# Swapping residues in a minibinder against a bacterial ATPase

The target was a bacterial ATPase, or possibly one domain of it.

Target sequence: MQNYADQVNLHARIYAMKGRLLSLRDYASIVREKHTFALKPSNVHDLIEAKEKLFREQIAPVIELAEAYDKYAPIFLAYLRQFEVHNAKILLIKAAGKESLEQWYDIAPFSTLEKNLLNKNLTLAEVMSLLADTYPGNDFKPVSSYLRMAINLDIRAARNIFNSSFLISDQGRKEFHEMMLKRIAVLAVIWSYRLRIYHQWSENNIRLYLEKFNNLFDVNVESRICTLQEELKQHIDKLRKSGEQEPSVIDIEHHLEHNYYVWVSFMFHRDFHSIYCVVAYLWLLFYQIKNLFRIIDGRRFGLSDDAILNKMICNQ

Starting binder: MTKKEKKKEAKKILKEFRKELRKMIKNGASIEEILKLASKFRDRAKELGSEEARARIVRELMDYLRPI

A model of the two together, with the target as the first chain:
């Protein structure tokens, strides 16, 4: 019964790991102690270095899971490789002649992009060729801009995690599917607002993008996108009626991410024998990493403790 | 300043920041130039006594500087 013993062992580890996730009280302790977690970064280099070190510490247990459980490794590898999309985006932005404040996500020993690529002064054509070799498939067809390529990388990473559910016959695959379809819908809606507000895309071009986004999956994600768009419209309308400031992209993103976190956190406790609890944990950890990055950013830029803590996405 | 006047002035600071930030990004400004702009507007928000406006400037800055 090796597969059954591995399943039981994995779920026991996942519940222990979930129990170590930080609460709002833990984040408050970190922020208010000021020197126990990370020094205030004095410059951009220190900011990036602090985040890279933190990421490595936070993701190490997931790397261990990928090494320990051959049957479940495809789930963990797909999750880890989504972080390499950020690395690919850094390469794209640099090749486009721009700088980034973003940290490199080191997922060794599973890396497929090495950090020293940043030192090679690659052209955009060279980066696109490298990424096509690293991530083969139709999602890297020639595109008119690196913005469209970056979006395709996000879609591909989400699709890869979704597809990892078909490699596992364990209980809870339908819930794993739904969790990933909801995540994909959140991603699609966030990008629609980024395209509108930051890149001034027309409503017609955004609609065509969302239709293409729907068509990249074998399952209908459209209903989840429509549900989120409707909820968000109602949320924005409430803010407008109350005389509140018009929500920015960061307000919209935070609202959608917070609601996804709450749903995922609720789902974690429904059935501890189901594979979707593993994926739920992975998303809860994702939010912990982002919360810790928000603390580092807030300290670098001189935010008050309360301003930092007000935006944590976590258990109360 | 009244609480209402302070809130309206904070809203103006944020609107100006967004306008100037968009101009700088469109014109290919360096990260150092953008951080200097953000520092200027954070100082204005601090002088106003609006921690909410200060925090929002930082969060919007980081979102604009995020890779595509």
């Amino acid at each position: 019964m090796q597969n059954y013993a591995d399943q039981v062992n994995l779920h026991a580890r996942i519940y222990a790991m979930k129990g170590r996730l930080l609460s709002l009280r833990d984040y408050a302790s970190i922020v208010r102690e000021k020197h126990t977690f990370a020094l205030k970064p004095s410059n951009v280099h220190d900011l990036i270095e602090a985040k890279e070190k933190l990421f490595r510490e936070q993701i190490a247990p997931v790397i261990e899971l990928a090494e320990a459980y051959d049957k479940y490794a495809p789930i963990f590898l797909a999750y880890l490789r989504q972080f390499e999309v950020h690395n690919a985006k850094i390469l794209l932005i640099k090749a486009a002649g721009k700088e980034s404040l973003e940290q490199w996500y080191d997922i060794a020993p599973f890396s497929t992009l090495e950090k020293n690529l940043l030192n090679k002064n690659l052209t955009l054509a060279e980066v696109m060729s490298l990424l096509a070799d690293t991530y083969p498939g139709n999602d890297f067809k020639p595109v008119s801009s690196y913005l469209r390529m970056a979006i395709n990388l996000d879609i591909r990473a989400a699709r890869n995690i979704f597809n990892s559910s078909f490699l596992i016959s364990d209980q809870g695959r339908k819930e794993f599917h739904e969790m990933m379809l909801k995540r994909i819908a959140v991603l699609a809606v966030i990008w629609s607002y980024r395209l509108r507000i930051y890149h001034q895309w027309s409503e017609n071009n955004i609609r065509l993008y969302l239709e293409k986004f729907n068509n990249l999956f074998d399952v209908n994600v459209e209903s989840r996108i429509c549900t989120l768009q409707e909820e968000l419209k109602q949320h924005i309308d409430k803010l407008r009626k109350s005389g509140e400031q018009e929500p920015s992209v960061i307000d919209i993103e935070h609202h959608l991410e917070h609601n996804y976190y709450v749903w995922v956190s609720f789902m974690f406790h429904r059935d501890f024998h189901s594979i979707y609890c593993v994926v739920a944990y992975l998303w809860l950890l994702f939010y912990q990493i982002k919360n810790l990055f928000r603390i580092i950013d807030g300290r670098r830029f001189g935010l008050s403790d309360d301003a930092i803590l007000n935006k944590m996405i976590c258990n109360q | 300043m009244t609480k209402k006047e302070k809130k309206k002035e904070a809203k103006k600071i944020l609107k100006e920041f967004r306008k100037e930030l968009r101009k700088m990004i469109k014109n290919g400004a360096s990260i150092e130039e953008i951080l200097k702009l953000a520092s200027k507007f954070r100082d204005r928000a601090k002088e106003l006594g609006s921690e909410e406006a200060r925090a929002r400037i930082v969060r919007e800055l980081m979102d604009y500087l995020r890779p595509i």

All structures and binding changes described here were computed, not measured.

## Trial 1: Ile31Ala

Binder Ile31, in helix 2, lay against the target's Glu99, Ser100 and Leu101 loop. Relative to the starting baseline, Ile31Ala was predicted to bind worse. The variant could not be placed reliably on the target, perhaps because alanine's methyl group was too small to cover that loop.

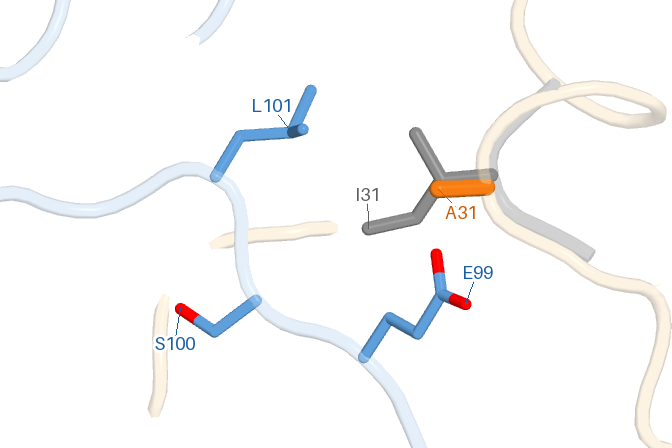
Ile31Ala beside target Glu99, Ser100 and Leu101, with the old side chain gray, the new one orange and target residues blue. Each close-up shows one of several predicted models, with close polar atoms joined by dashes; the text goes by what most predictions agree on, which may be fewer bonds.

## Trial 2: Ile31Gly and Ile68Phe

Ile31 sat on the same loop, while the binder's terminal Ile68 touched target Ile93, Tyr146, Leu147 and Ala150. Together, the swaps were a large setback for predicted binding. No dependable bound structure emerged. Glycine removed a side chain and phenylalanine added bulk, and either could have been responsible.

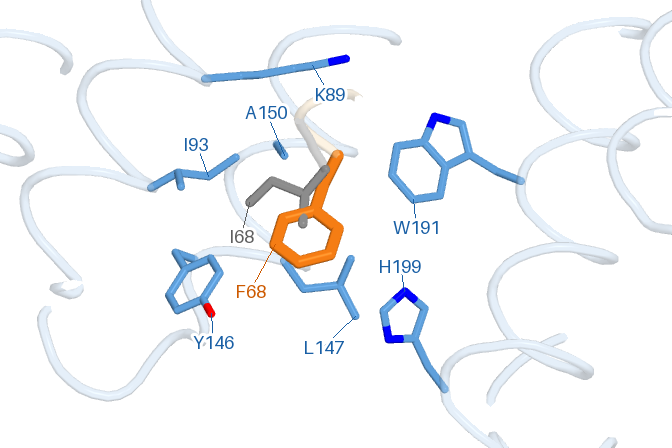
Ile68Phe among target residues including Ile93, Tyr146, Leu147 and Ala150.

## Trial 3: Arg54Gln

Binder Arg54, in helix 3, hydrogen-bonded to the backbone of target Gly302. In the model, Arg54Gln appeared to leave the binder better at binding, and it became the baseline.

Gln54 only grazed target Leu303, and binder Glu51 lost its backbone bond to target Ser304, but binder Arg42 took over the bond to Gly302. Removing one arginine may have given the other better access to the loop's carbonyl oxygens.

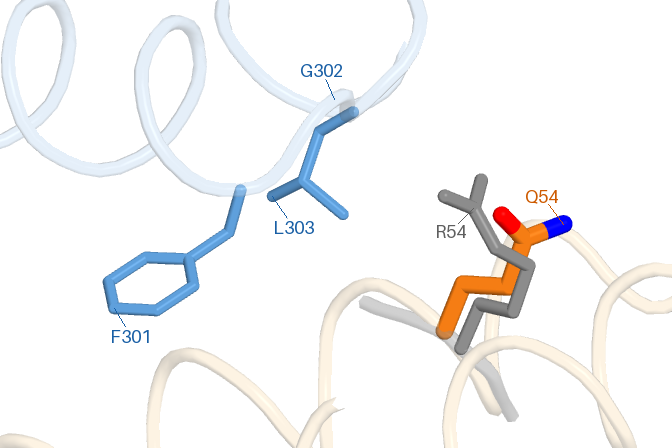
Arg54Gln near target Phe301, Gly302 and Leu303.

## Trial 4: Arg66Met and Ile68Phe

In the binder's tail, Arg66 touched target Glu102 and formed a salt bridge with Glu253, despite the nearby positive Arg194 and Lys290. Ile68 now rested on target Leu147 and Trp191. Against the baseline, the pair was expected to bind far worse.

Its position on the target was uncertain. Methionine cannot form a salt bridge, and phenylalanine may have crowded the site, but their effects could not be separated.

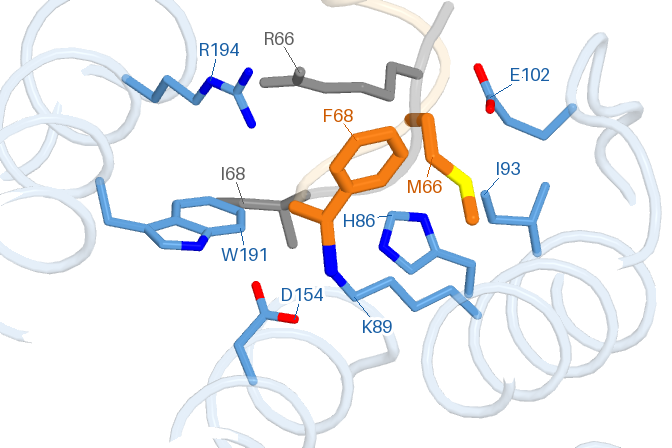
Arg66Met and Ile68Phe near target residues including Glu102, Trp191 and Arg194.

## Trial 5: Ser30Thr and Ile31Pro

Binder Ser30, in a loop, brushed target Glu99, while Ile31 packed against Glu99 and hydrogen-bonded to it through its backbone. Introduced into this binder, the swaps were a setback for modelled binding.

Thr30 made no consistent contact. Pro31 touched target Val44, Glu99 and Leu101, but the hydrogen bond was gone. Proline has no amide hydrogen to donate, which may have contributed.

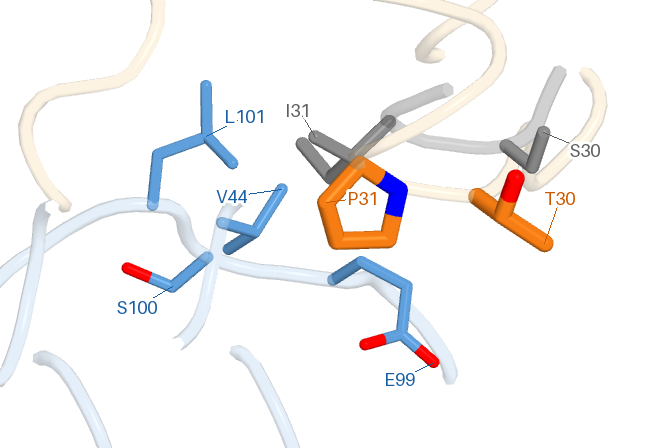
Ser30Thr and Ile31Pro beside target Val44, Glu99, Ser100 and Leu101.

## Trial 6: Ser30Val and Leu65Tyr

Binder Ser30 lay at the edge of target Glu99, and Leu65, in helix 3, rested on target Leu101. In the model, these swaps left the binder no better or worse at binding, and neither was kept.

Val30 remained peripheral, while Tyr65 spread across target Glu99, Ser100 and Leu101. Binder Asp63 and Tyr64 stopped packing against target Tyr198, so gains and losses may have cancelled.

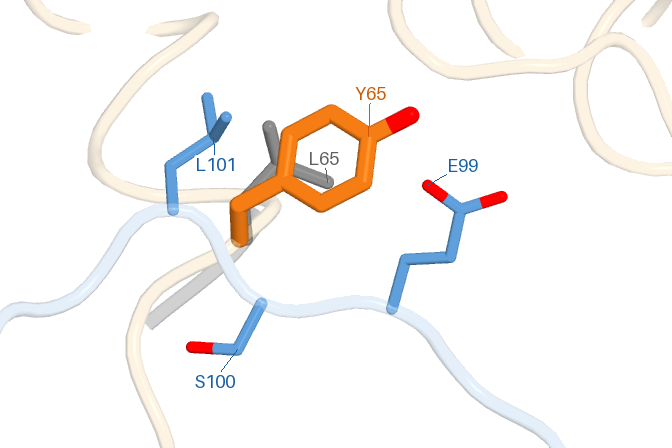
Leu65Tyr beside target Glu99, Ser100 and Leu101.

## Trial 7: Glu51Gln and Arg56Met

In binder helix 3, Glu51 hydrogen-bonded to target Ser304, while Arg56 bonded to target Ser248 and formed a salt bridge with Asp251. Relative to the baseline, the pair was predicted to bind worse.

Gln51 kept its bond, whereas Met56 simply leaned on target Ile250. The missing salt bridge was a plausible cause, although neither swap was tested alone.

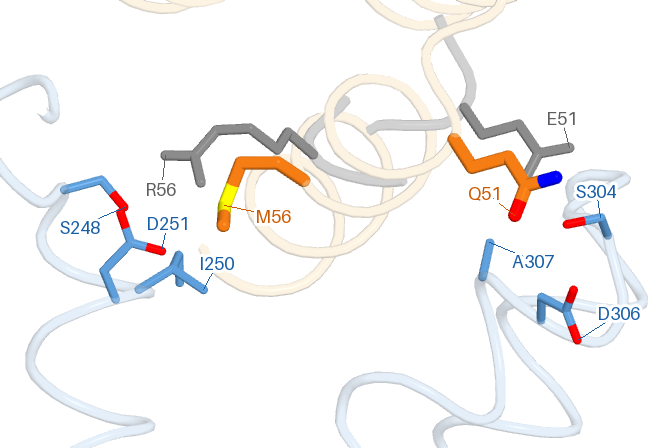
Glu51Gln and Arg56Met near target residues including Ser248, Ile250, Asp251 and Ser304.

## Trial 8: Arg18Tyr and Leu65Arg

Binder Arg18, in helix 1, skimmed target Gln245, and Leu65 covered target Leu101. The combination was a large setback for computed binding. No reliable arrangement was found. A charge against a greasy leucine could have been costly, though Tyr18 may have shared the blame.

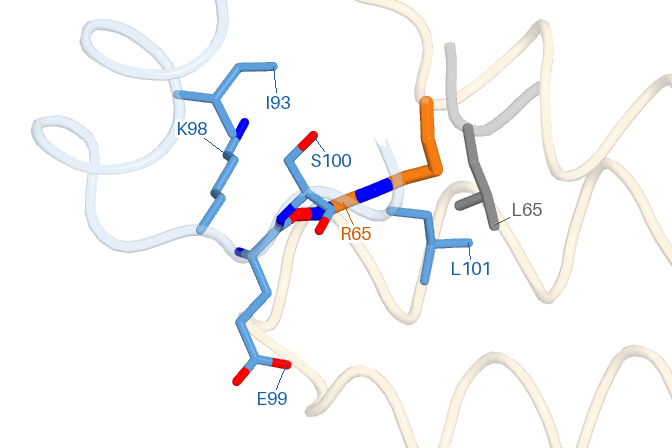
Leu65Arg near target residues including Ile93, Glu99 and Leu101.

## Trial 9: Leu14Met and Leu61Phe

Binder Leu14, in helix 1, hardly reached target Gln245, while Leu61, in helix 3, packed against target Phe301. In the model, the swaps appeared to improve binding, and both joined the baseline.

Met14 stayed marginal, but Phe61 spanned target Leu101 and Phe301. Binder Ile31 regained target Ser100, and binder Arg59 gained a bond to the backbone of target Ala307. The larger ring probably filled a hydrophobic gap, though a contribution from Met14 could not be excluded.

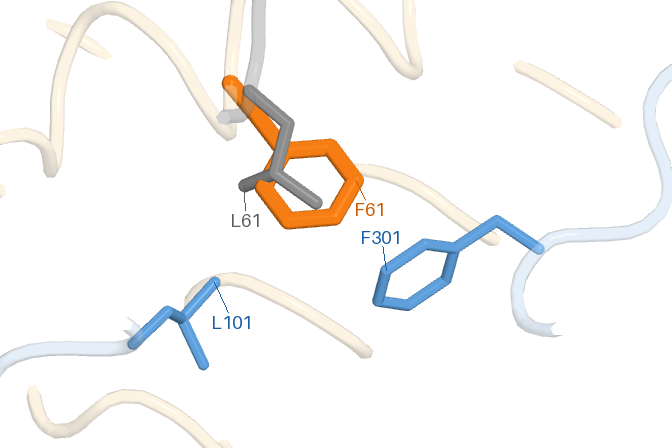
Leu61Phe with target Leu101 and Phe301.

## Trial 10: Lys11Thr and Leu35Tyr

Binder Lys11, in helix 1, bonded to the backbone of target Gly243 and lay along Gln245. Leu35, in helix 2, touched target Phe301. Compared with the baseline, the pair was expected to bind far worse.

Tyr35 still met Phe301, but Thr11 scarcely reached Gln245 and made no bond to Gly243. Binder Arg56 and Asp63 lost hydrogen bonds to target Ser248 and Arg194, respectively. Threonine's short reach or tyrosine's bulk may have unsettled the fit.

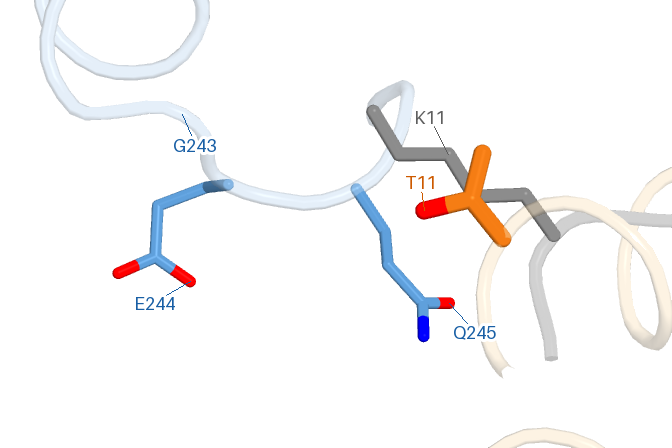
Lys11Thr near target Gly243, Glu244 and Gln245.

## Trial 11: Arg22Gln and Arg42Lys

Binder Arg22, in helix 1, grazed target Ile197 and Gln200, while Arg42, in helix 2, bonded to the backbone of target Phe301. The swaps were neutral for predicted binding, so the baseline stood.

Gln22 made the same faint contacts, and Lys42 kept the bond, suggesting that either long, positive donor could serve there.

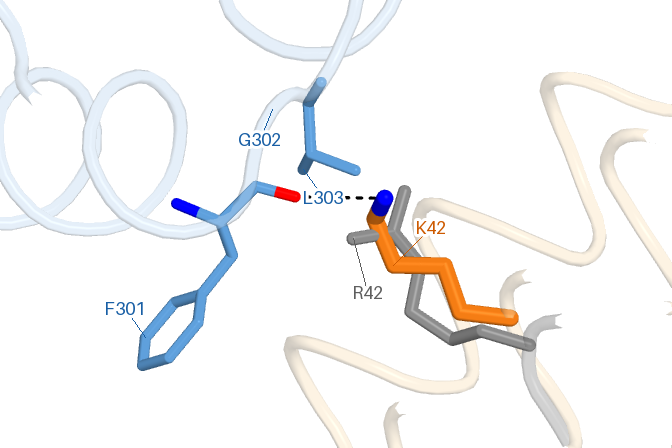
Arg42Lys beside target Phe301, Gly302 and Leu303.

## Trial 12: Asp63Glu and Ile68Leu

Binder Asp63, in helix 3, formed a salt bridge and a backbone hydrogen bond with target Arg194, bonded to Tyr198, and packed against Tyr198 and Ile250. Ile68 touched target Leu147 and Trp191, with its backbone bonded to Lys89. In the model, the pair left the binder far worse at binding.

Glu63 kept the salt bridge but lost the Arg194 backbone bond and all contact with Tyr198. Leu68 moved from Trp191 toward target Ile93, Tyr146 and Ala150. Glutamate's extra carbon may have spoiled a precise geometry, though the leucine could also have mattered.

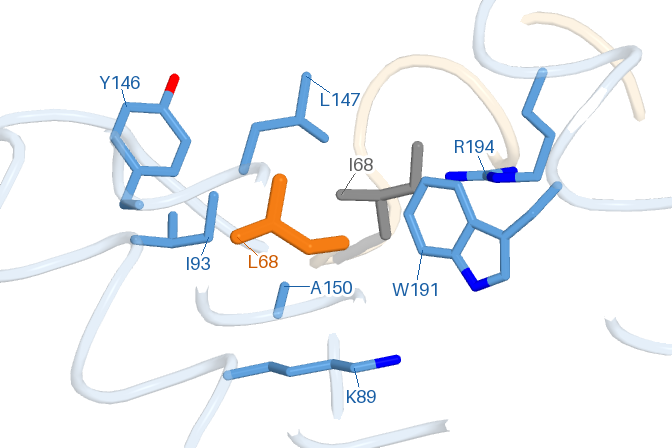
Ile68Leu among target residues including Lys89, Ile93, Tyr146, Leu147 and Ala150.

## Trial 13: Glu60Asp

Binder Glu60, in helix 3, hydrogen-bonded to target Ser248 and lay against Ile250. Relative to the baseline, Glu60Asp was predicted to bind far worse.

Asp60 lost the bond and only brushed Ile250. Binder Lys11, Arg56 and Met62 also lost contacts. With the charge unchanged, shorter reach was the likely problem.

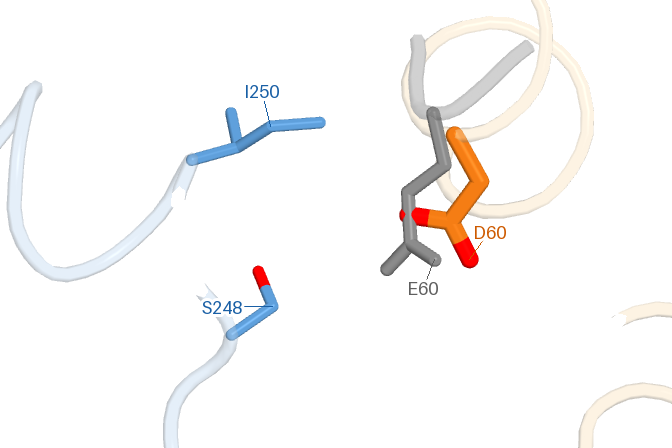
Glu60Asp near target Ser248 and Ile250.

## Trial 14: Leu65His

Binder Leu65 still rested on target Leu101. Introduced alone, Leu65His was a setback for modelled binding.

His65 kept that contact, but binder Arg56 lost target Ser248 and binder Met62 lost target Asp297. Histidine's polar ring probably suited Leu101 less well than leucine or tyrosine's more hydrophobic ring.

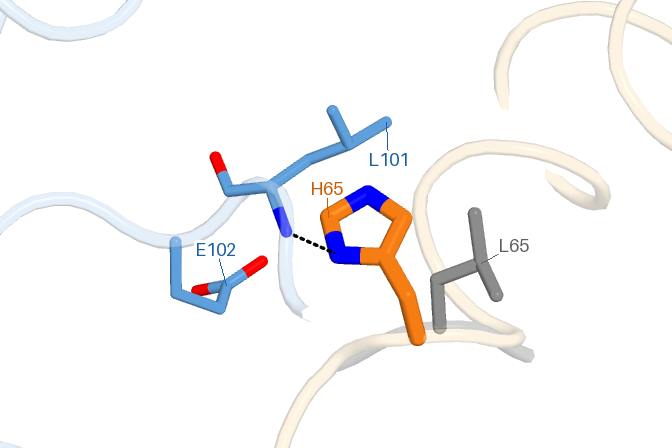
Leu65His beside target Leu101 and Glu102.

## Trial 15: Arg59Lys

Binder Arg59, in helix 3, packed against target Ile250 and the like-charged Lys311, and bonded to the backbone of Ala307. In the model, Arg59Lys appeared to weaken binding greatly.

Lys59 kept the packing but lost the bond, and its charge sat near target Arg294. Arginine's longer reach and more widely spread charge may have suited these positive surroundings better.

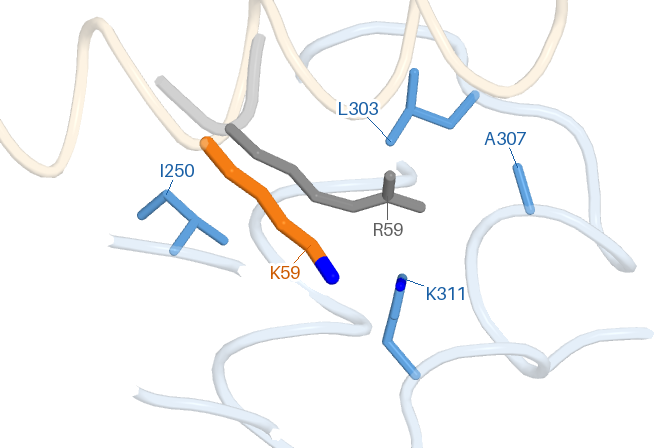
Arg59Lys among target Ile250, Leu303, Ala307 and Lys311.

## Trial 16: Glu60Arg and Ile68Val

Binder Glu60 contacted target Ser248 and Ile250, while Ile68 contacted target Lys89, Leu147 and Trp191. Against the baseline, the pair was expected to bind better, and both swaps were carried forward.

Arg60 packed against target Tyr198 and Ile250, and Val68 settled on target Tyr146, Leu147 and Ala150. Binder Leu65 reached target Phe301 as Leu35 left it. The Ser248 bond was gone, suggesting that length mattered more at position 60 than that bond or a negative charge. Neither swap could be credited alone.

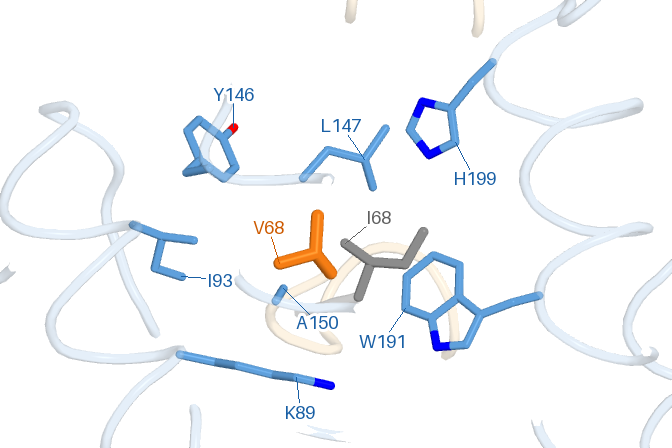
Ile68Val among target residues including Tyr146, Leu147 and Ala150.

## Trial 17: Met62Phe

Binder Met62, in helix 3, lay against target Asp297, Gly298 and Phe301. Met62Phe was a large setback for predicted binding and was not kept.

Phe62 reached target Leu47 but left Gly298. Binder Arg56, Arg59 and Leu65 lost contacts with target Gln245, Ala307 and Phe301, respectively. A rigid ring may have displaced the helix where flexible methionine had fitted closely.

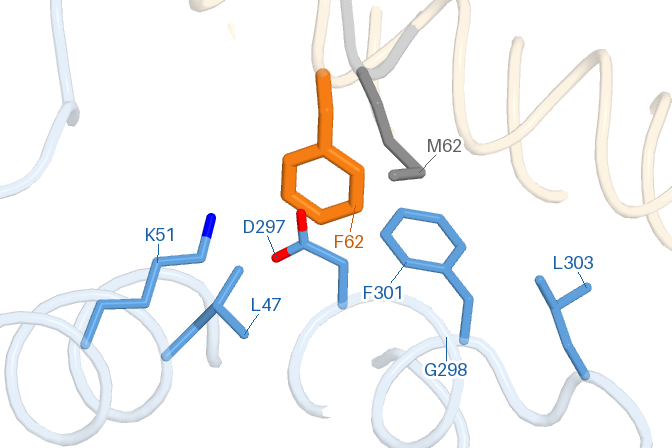
Met62Phe near target residues including Leu47, Asp297, Gly298 and Phe301.

## The resulting design

The best design came from trial 16 and carried Leu14Met, Arg54Gln, Glu60Arg, Leu61Phe and Ile68Val. It was predicted to bind far better than the starting binder, with a confidently modelled interface.

Final binder: MTKKEKKKEAKKIMKEFRKELRKMIKNGASIEEILKLASKFRDRAKELGSEEAQARIVRRFMDYLRPV

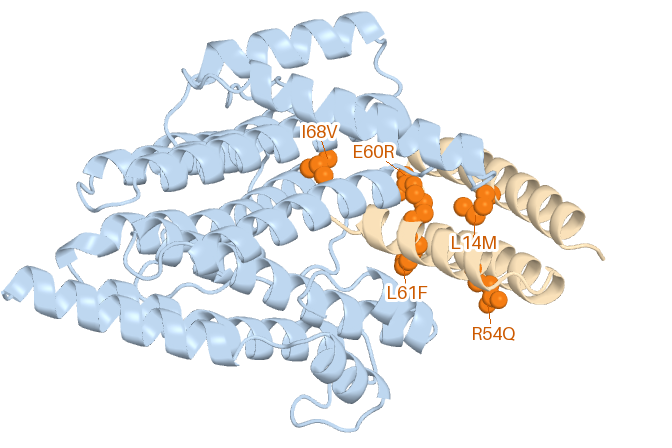
The final complex, with the target pale blue, the binder pale orange and side chains changed from the start shown as orange spheres.

## What this target wants from a binder

Binder helix 3 and the tail carried most of the interface. The predictions favored a hydrophobic cluster of Val58, Phe61, flexible Met62 and Leu65 around target Phe301. They also favored Ile31 on the target's Glu99 to Leu101 loop, and Pro67 and compact Val68 against the surface running from target Ile93 to Ala150.

Among the binder's polar residues, the favored designs paired Arg56 with target Asp251, Asp63 with target Arg194 and Tyr198, and Arg66 with target Glu253. They had Arg59 reaching the target's Ala307 backbone, a long side chain at 60 over target Ile250, arginine or lysine at 42, and glutamine at 54.

Single swaps argued against alanine at 31, lysine at 59, aspartate at 60, phenylalanine at 62 and histidine at 65. Paired swaps cast less certain doubt on removing the binder's salt bridges, lengthening Asp63, or placing arginine at 65 or phenylalanine at 68.